Student: How can a nanobody grip a surface that mixes greasy side chains with polar backbone? The site is on DNA polymerase III subunit beta from unclassified Bacteroidota, possibly just one domain of it.

Target sequence: MREDLDDIVECLRGHEHVEAAWLFGSLAQGRERPGSDLDVAVLGERPLSATDKKQLIERLARVSGRPVDLIDLQATRGPIVGRVLQDGTLLFCDDTVLYAELIKRWWFDQADWLPYRRRILKDRRERWMRS

Starting nanobody: QVQLVESGGGSVQAGGSLRLSCAASGRTIRNYTMAWFRQAPGKERENVAVIFQAGVITYYAESVKGRFTISRDNAKNTVYLQMNSLKPEDTAVYYCAATQRFPYYPDSESEYDYWGQGTQVTVSS

Modelled complex:
């Protein structure tokens, strides 16, 4: 499994439009089975083209021997972004500015931007204390 | 699997400075969210500072803003807490904590999987 991860990382890091990547799903949680999907999320400066995505999925499938579910975080909004960040494992990040922009976007979508999060946490604690 | 060892604690007069270190082994911490927590006698453990994965963002408790700085040295696999303008209220055991995830509630203990043993900081008036 660890050697498989090294090959997966090399495959993802070798792609010119991928600056960060995450493992998520059952593999990230240590609950994988022989037939489990390889759930991978990637981030680049721009959305992957359909061709890039297909090629990357095919290469990942060859390297891992697993069906691949590939999420492009540059092109994705909604709950899956939180699942990747909170429950997944960061494999690498070669562009910290790009990652920070993703986090800011995610926090804005969740109304959890840093100043707002501090206020939200305070309000939540007060609510818990009353119940 | 990550092991965390704090050092740099000690006694200092109010207004003084200390630098805490958290040396990590087992894995590079570049991809980890790292945090400092502290626990004063008779109080609950509280977050002091956070440095998120890859060093993209930092967060500080209001009580330490402008006085404390969290930083990371990837070459030494070490996280630091520079504590300036120390006050008697800063007296506590300081703990280093880590997680591989981006925590939604970075000031919550439950977000962190790995913990050091702690190092004592005592600030005399």
């Amino acid at each position: 499994m660890r050697e498989d991860l090294d090959d997966i990382v090399e495959c993802l890091r070798g792609h010119e439009h991928v600056e960060a990547a995450w493992l998520f799903g059952s593999l990230a949680q240590g609950r994988e089975r022989p037939g489990s999907d390889l759930d991978v999320a990637v981030l680049g400066e721009r959305p992957l083209s359909a061709t890039d995505k297909k090629q990357l999925i095919e290469r990942l499938a060859r390297v891992s021997g697993r069906p691949v579910d590939l999420i492009d975080l540059q092109a994705t909004r909604g709950p899956i972004v939180g699942r990747v960040l909170q429950d997944g494992t960061l494999l690498f990040c070669d562009d910290t500015v790009l990652y920070a922009e993703l986090i800011k976007r995610w926090w804005f979508d969740q109304a959890d931007w840093l100043p707002y999060r501090r206020r939200i946490l305070k309000d939540r604690r007060e609510r818990w204390m009353r119940s | 699997q990550v092991q965390l060892v704090e050092s740099g604690g000690g006694s200092v007069q109010a207004g003084g400075s200390l630098r805490l270190s958290c040396a990590a082994s087992g894995r590079t911490i570049r991809n980890y969210t790292m945090a400092w927590f502290r626990q004063a006698p008779g109080k609950e453990r509280e977050n002091v500072a956070v440095i998120f994965q890859a060093g993209v963002i930092t967060y500080y408790a209001e009580s330490v803003k402008g006085r404390f700085t969290i930083s990371r040295d990837n070459a030494k696999n070490t996280v630091y807490l520079q504590m300036n303008s120390l006050k008697p209220e800063d007296t506590a055991v300081y703990y280093c904590a880590a997680t591989q995830r981006f925590p939604y509630y970075p000031d919550s203990e439950s977000e962190y999987d790995y913990w050091g043993q702690g190092t004592q900081v005592t600030v005399s008036s």

Tutor: It has to cover the greasy parts while supplying partners for the polar groups it buries. Every structure and outcome here is a computed prediction, not a measurement. Numbering runs sequentially along each chain, without an antibody scheme, and each trial modifies the baseline, the best design so far.

Student: What does serine in place of Ile57 do in the binder's CDR2?

Tutor: It is predicted to boost binding and becomes the baseline. Ile57 rests on target Ile103, whereas serine makes no lasting contact. Elsewhere, binder Gln100 reaches target Thr89 and binder Tyr104 hydrogen bonds to target Arg117, though binder Asn31 loses a backbone partner. The benefit may be indirect.

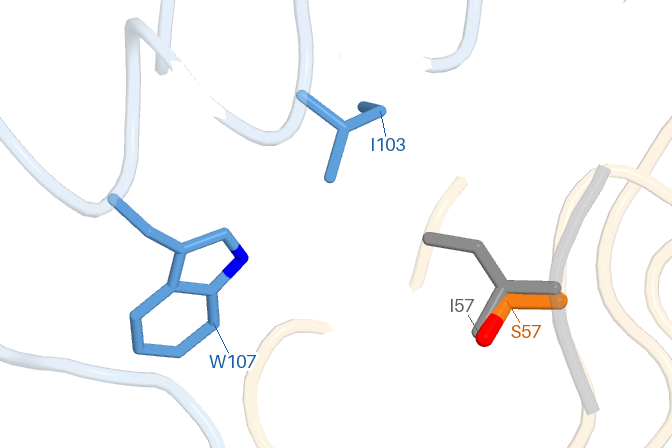
Serine in place of Ile57 near target Ile103 and Trp107, with the old side chain gray, the new orange and target residues blue. Dashes in these pictures mark polar contacts in a single prediction; the discussion ignores those that don't recur across predictions.

Student: And glutamate in place of Asn31 in CDR1, with phenylalanine in place of Tyr105 in CDR3?

Tutor: The modelled interaction gets weaker, so neither stays. Glu31 lies against target Leu90 and Phe92 but lacks asparagine's hydrogen bond to the Leu91 backbone. Phe105 keeps target Leu121 and adds Arg124. A charge against greasy residues may be costly, but either mutation could be responsible.

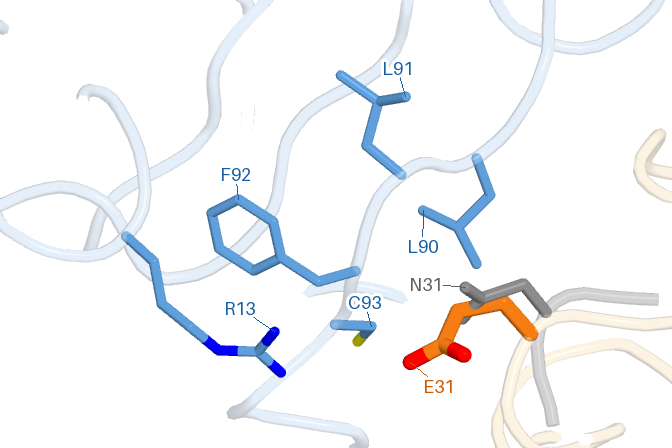
Glutamate in place of Asn31, beside target Leu90, Leu91 and Phe92.

Student: What about aspartate in place of Tyr104, in CDR3?

Tutor: That is predicted to diminish binding. Tyrosine lies against target Gln86, Trp106 and Arg117. Aspartate hydrogen bonds to Gln86 and forms a salt bridge with Arg117, but leaves Trp106 as the binder shifts. Those polar bonds may not repay the cost of stripping water from a carboxylate.

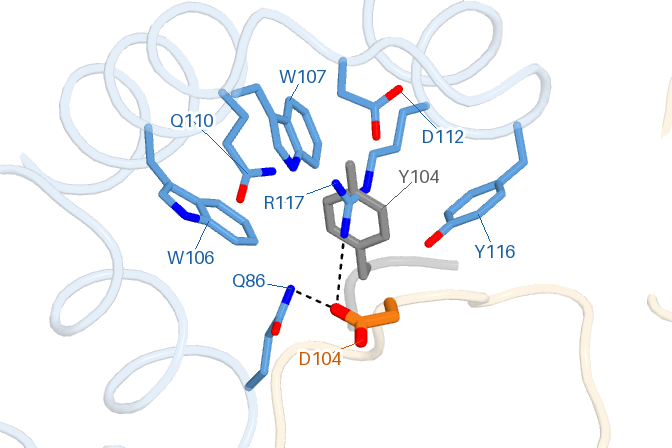
Aspartate in place of Tyr104, with target Gln86, Trp106 and Arg117.

Student: And leucine in place of Tyr104?

Tutor: It is predicted to be tolerated, with no real gain, so tyrosine stays. Leucine keeps target Gln86 and Trp106 while giving up Arg117, which suggests the hydrogen bond there is dispensable.

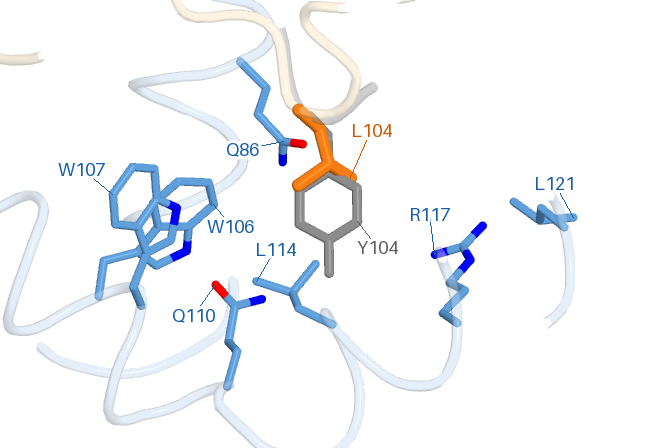
Leucine in place of Tyr104, with target Gln86, Trp106 and Arg117.

Student: How does glutamate in place of Phe52 fare in CDR2?

Tutor: It is predicted to be severely damaging. No reliable binding arrangement emerges, although Phe52 has no stable target contact to lose. Perhaps the ring supports the binder's loops in a way a charged group cannot.

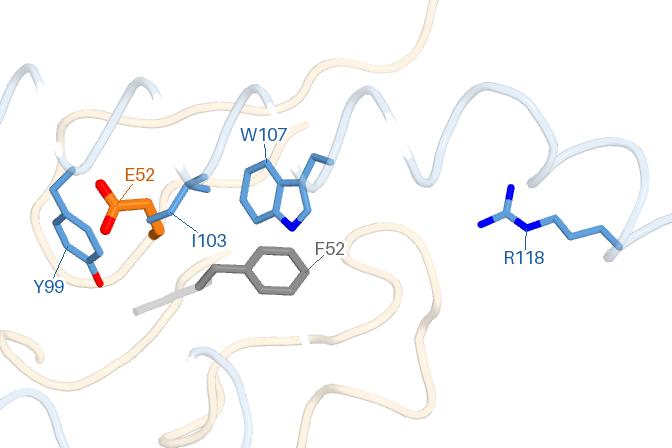
Glutamate in place of Phe52, with target Tyr99, Ile103 and Trp107.

Student: Suppose we put glycine in place of Arg30 in CDR1, and lysine in place of Tyr104?

Tutor: The pair is predicted to strengthen binding, and both carry forward. Arg30 only grazes target Cys93, and glycine has no lasting contact. Lys104 keeps just target Gln86. The binder repositions, with its Val56 trading target Thr96 for Ala100. These contacts don't explain the gain, and neither mutation can claim it alone.

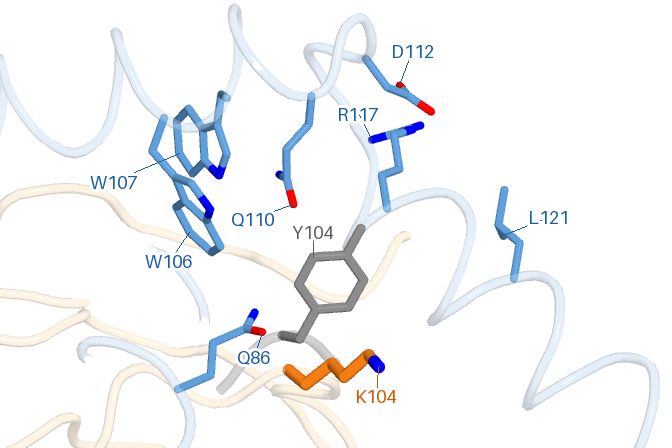
Lysine in place of Tyr104, with target Gln86, Trp106 and Arg117.

Student: What happens with isoleucine in place of Phe102, in CDR3?

Tutor: That design is inferior by the score. Phenylalanine nestles among target Leu85, Ile103, Trp106 and Trp107. Isoleucine keeps the backbone hydrogen bond to Leu85 and adds Tyr99, but loses Trp107. The binder shifts, and its Asn31 loses the bond to target Leu91. A flat ring probably fits this aromatic pocket better than a branched chain.

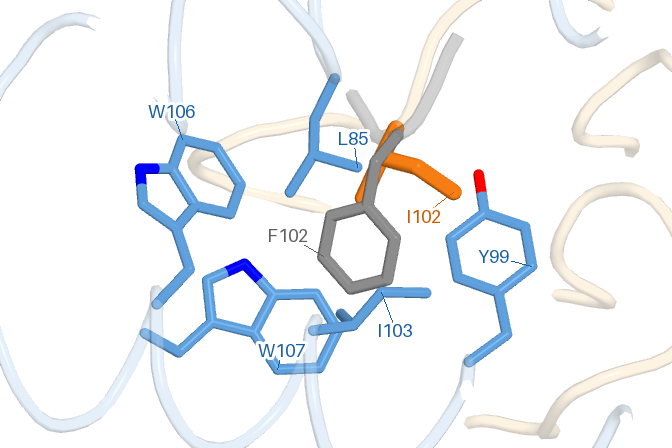
Isoleucine in place of Phe102, among target Leu85, Tyr99, Ile103, Trp106 and Trp107.

Student: And histidine in place of Asn31?

Tutor: It is predicted to weaken binding. Histidine touches target Leu90 and Cys93 but loses the Leu91 backbone bond, and the CDR2 contacts rearrange. The bulkier polar ring may sit awkwardly against this strand.

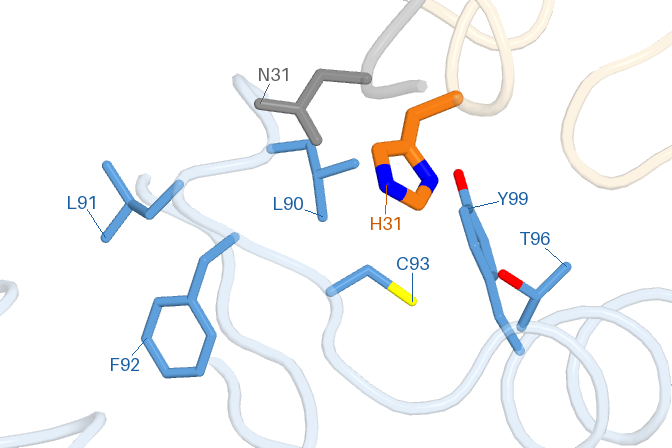
Histidine in place of Asn31, near target Leu90, Leu91 and Cys93.

Student: What about valine in place of Asn31?

Tutor: The modelled interaction gets stronger, making this the baseline. Valine also forfeits the Leu91 bond, but settles against target Leu90 and Phe92. As the binder adjusts, its Gln100 gains a hydrogen bond to the Leu90 backbone and its Gln53 leans on target Tyr99. Glutamate also reaches Leu90 and Phe92, so being compact and nonpolar seems to matter.

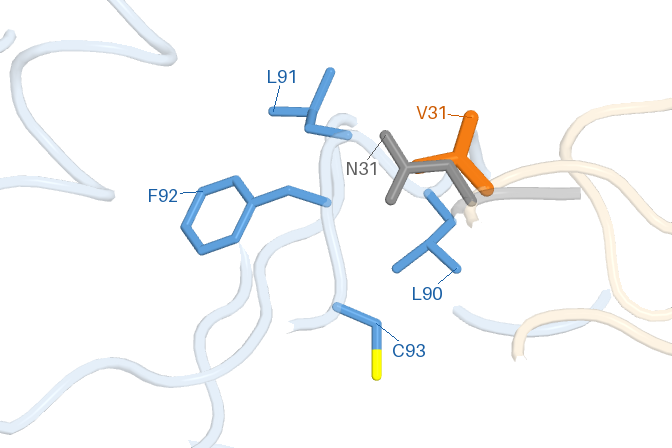
Valine in place of Asn31, beside target Leu90 and Phe92.

Student: How about leucine in place of Phe52?

Tutor: The prediction is that it diminishes binding. Neither side chain holds onto the target, yet the binder moves, parting its Val31 from target Phe92 and its Ala54 from Thr96. That fits a supporting role for the ring, which greasiness alone cannot fill.

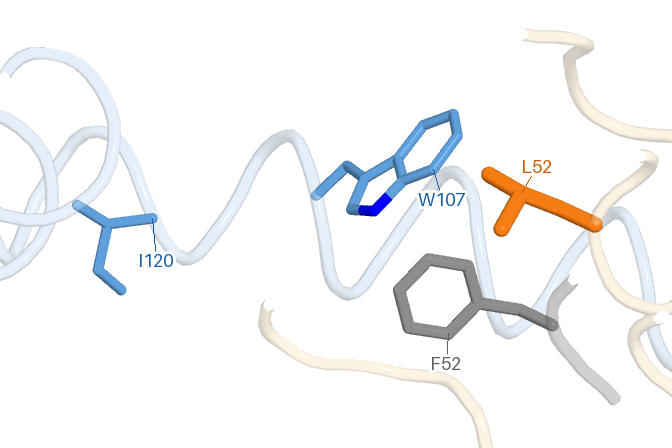
Leucine in place of Phe52, with target Trp107 and Ile120.

Student: And lysine in place of Tyr59 in CDR2, plus glycine in place of Arg101 in CDR3?

Tutor: Together they are predicted to weaken binding drastically, leaving no dependable model of the complex. Tyr59 has no regular target contact, while Arg101 lies along target Gln86 and Asp87. Glycine removes that side chain and may loosen the loop, but the lysine could also be to blame.

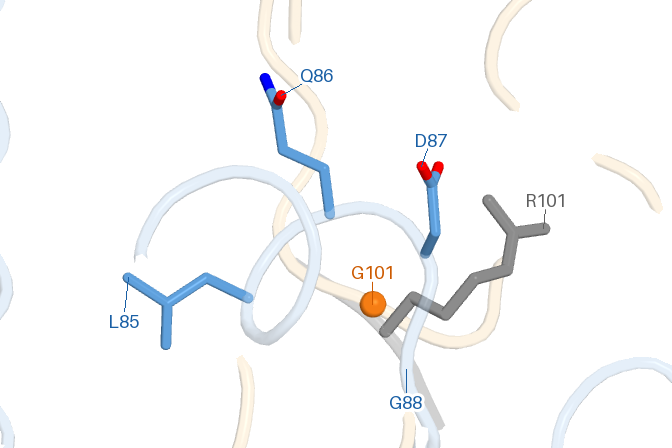
Glycine in place of Arg101, near target Gln86 and Asp87.

Student: What of aspartate in place of Val31, with isoleucine in place of Val56 in CDR2?

Tutor: This pair is far inferior by the score. The binder shifts, and Asp31 merely brushes the target strand from Leu90 to Cys93. Ile56 keeps target Tyr99 and Ala100 and adds Ile103. I suspect the charge on a greasy patch, though the two effects aren't separated.

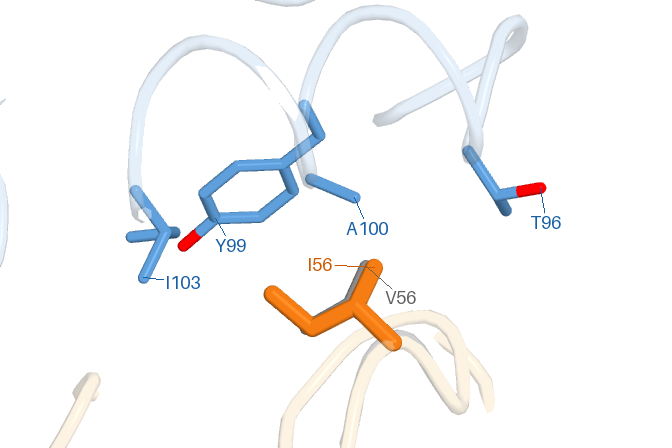
Isoleucine in place of Val56, with the old binder laid onto the new pose, near target Tyr99, Ala100 and Ile103.

Student: And aspartate in place of Val31, with lysine in place of Gln100 in CDR3?

Tutor: The modelled interaction gets much weaker. Asp31 keeps target Leu90 but loses Phe92. Gln100 rests on target Thr89 and bonds to the Leu90 backbone through both side chain and backbone, whereas lysine hardly reaches Leu90. Aspartate's presence in both pairs casts suspicion on it without isolating it.

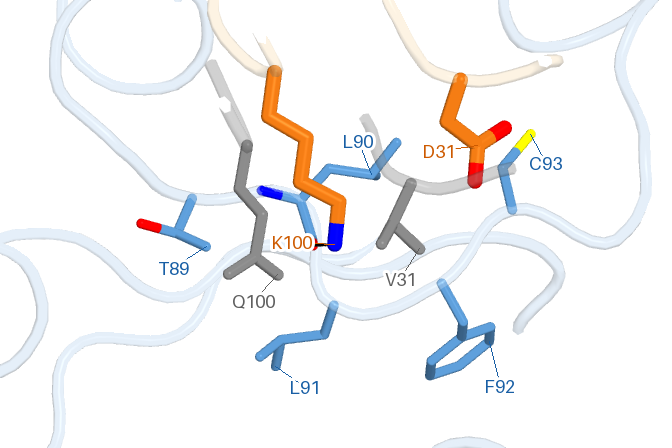
Lysine in place of Gln100 and aspartate in place of Val31, along the target strand from Thr89 to Cys93.

Student: What does leucine in place of Ala54 do in CDR2?

Tutor: It is predicted to be advantageous and joins the baseline. Alanine touches target Thr96 and Tyr99; after a shift, leucine spans Cys93 and Tyr99. The longer nonpolar chain plausibly fills the space between strand and helix better.

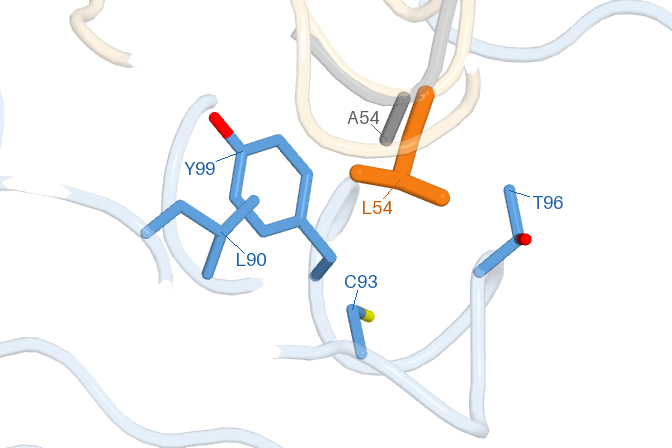
Leucine in place of Ala54, near target Cys93, Thr96 and Tyr99.

Student: And glutamine in place of Arg27, in CDR1?

Tutor: Predicted binding is essentially unchanged, so arginine stays. The binder moves, but neither residue engages the target consistently, so this charge appears to matter little.

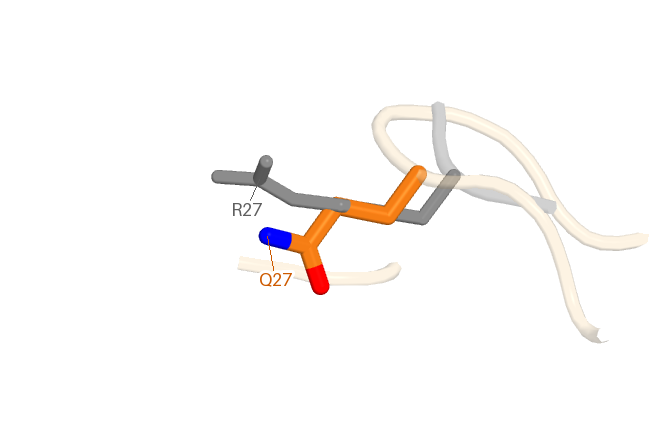
Glutamine in place of Arg27, with no target residue close enough to draw.

Student: What about leucine in place of Lys104?

Tutor: It is predicted to diminish binding sharply, so lysine stays. Both touch only target Gln86, though the binder shifts, and the contacts don't explain the drop. In the earlier trial where it is tolerated, leucine also reaches Trp106, so its effect apparently depends on the surrounding design.

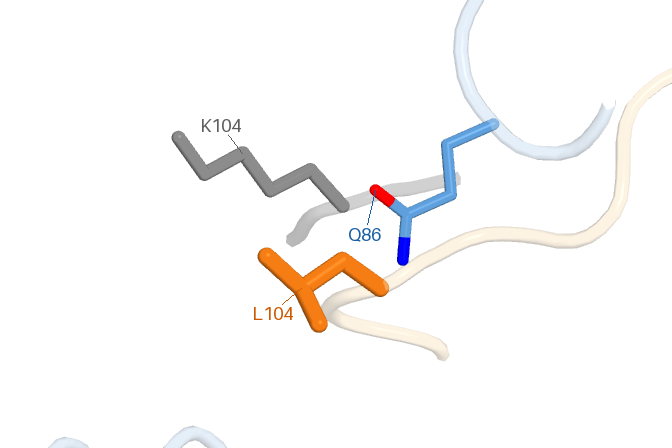
Leucine in place of Lys104, beside target Gln86.

Student: Which design is best overall?

Tutor: The one carrying Gly30, Val31, Leu54, Ser57 and Lys104. It is far superior to the start by the score, with a confidently modelled interface.

Final nanobody: QVQLVESGGGSVQAGGSLRLSCAASGRTIGVYTMAWFRQAPGKERENVAVIFQLGVSTYYAESVKGRFTISRDNAKNTVYLQMNSLKPEDTAVYYCAATQRFPKYPDSESEYDYWGQGTQVTVSS

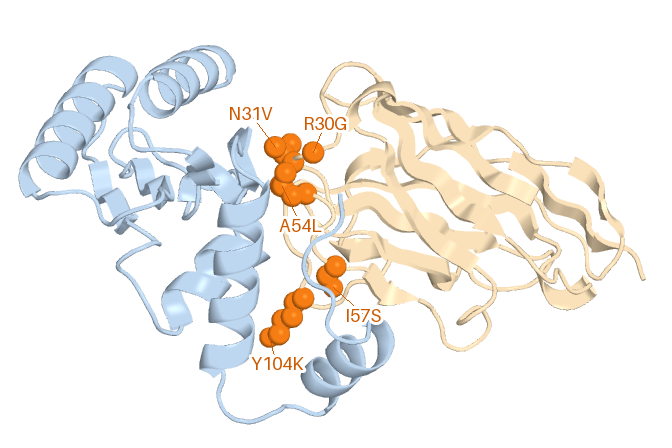
The whole final complex, with the target pale blue, the binder pale orange and side chains that differ from the start as orange spheres.

Student: So what does this target want from a binder?

Tutor: The predictions favor nonpolar packing framed by hydrogen bonds to the target's backbone. Binder position 102 suits an aromatic ring among target Leu85, Ile103, Trp106 and Trp107. Position 31 suits a compact nonpolar group against Leu90 and Phe92, and position 54 a larger one between Cys93 and Tyr99. Binder Gln53 and Val56 also cover target Tyr99, Gln100 bonds to the Leu90 backbone, and Arg101 lies along Gln86 and Asp87, though no trial isolates their contributions.

The predictions also favor keeping binder Phe52, despite its lack of steady contact, along with small Ser57 and, in this design, Lys104. They argue against histidine at 31, isoleucine at 102, and acidic residues at 52, 104 and probably 31, even where one offers a salt bridge.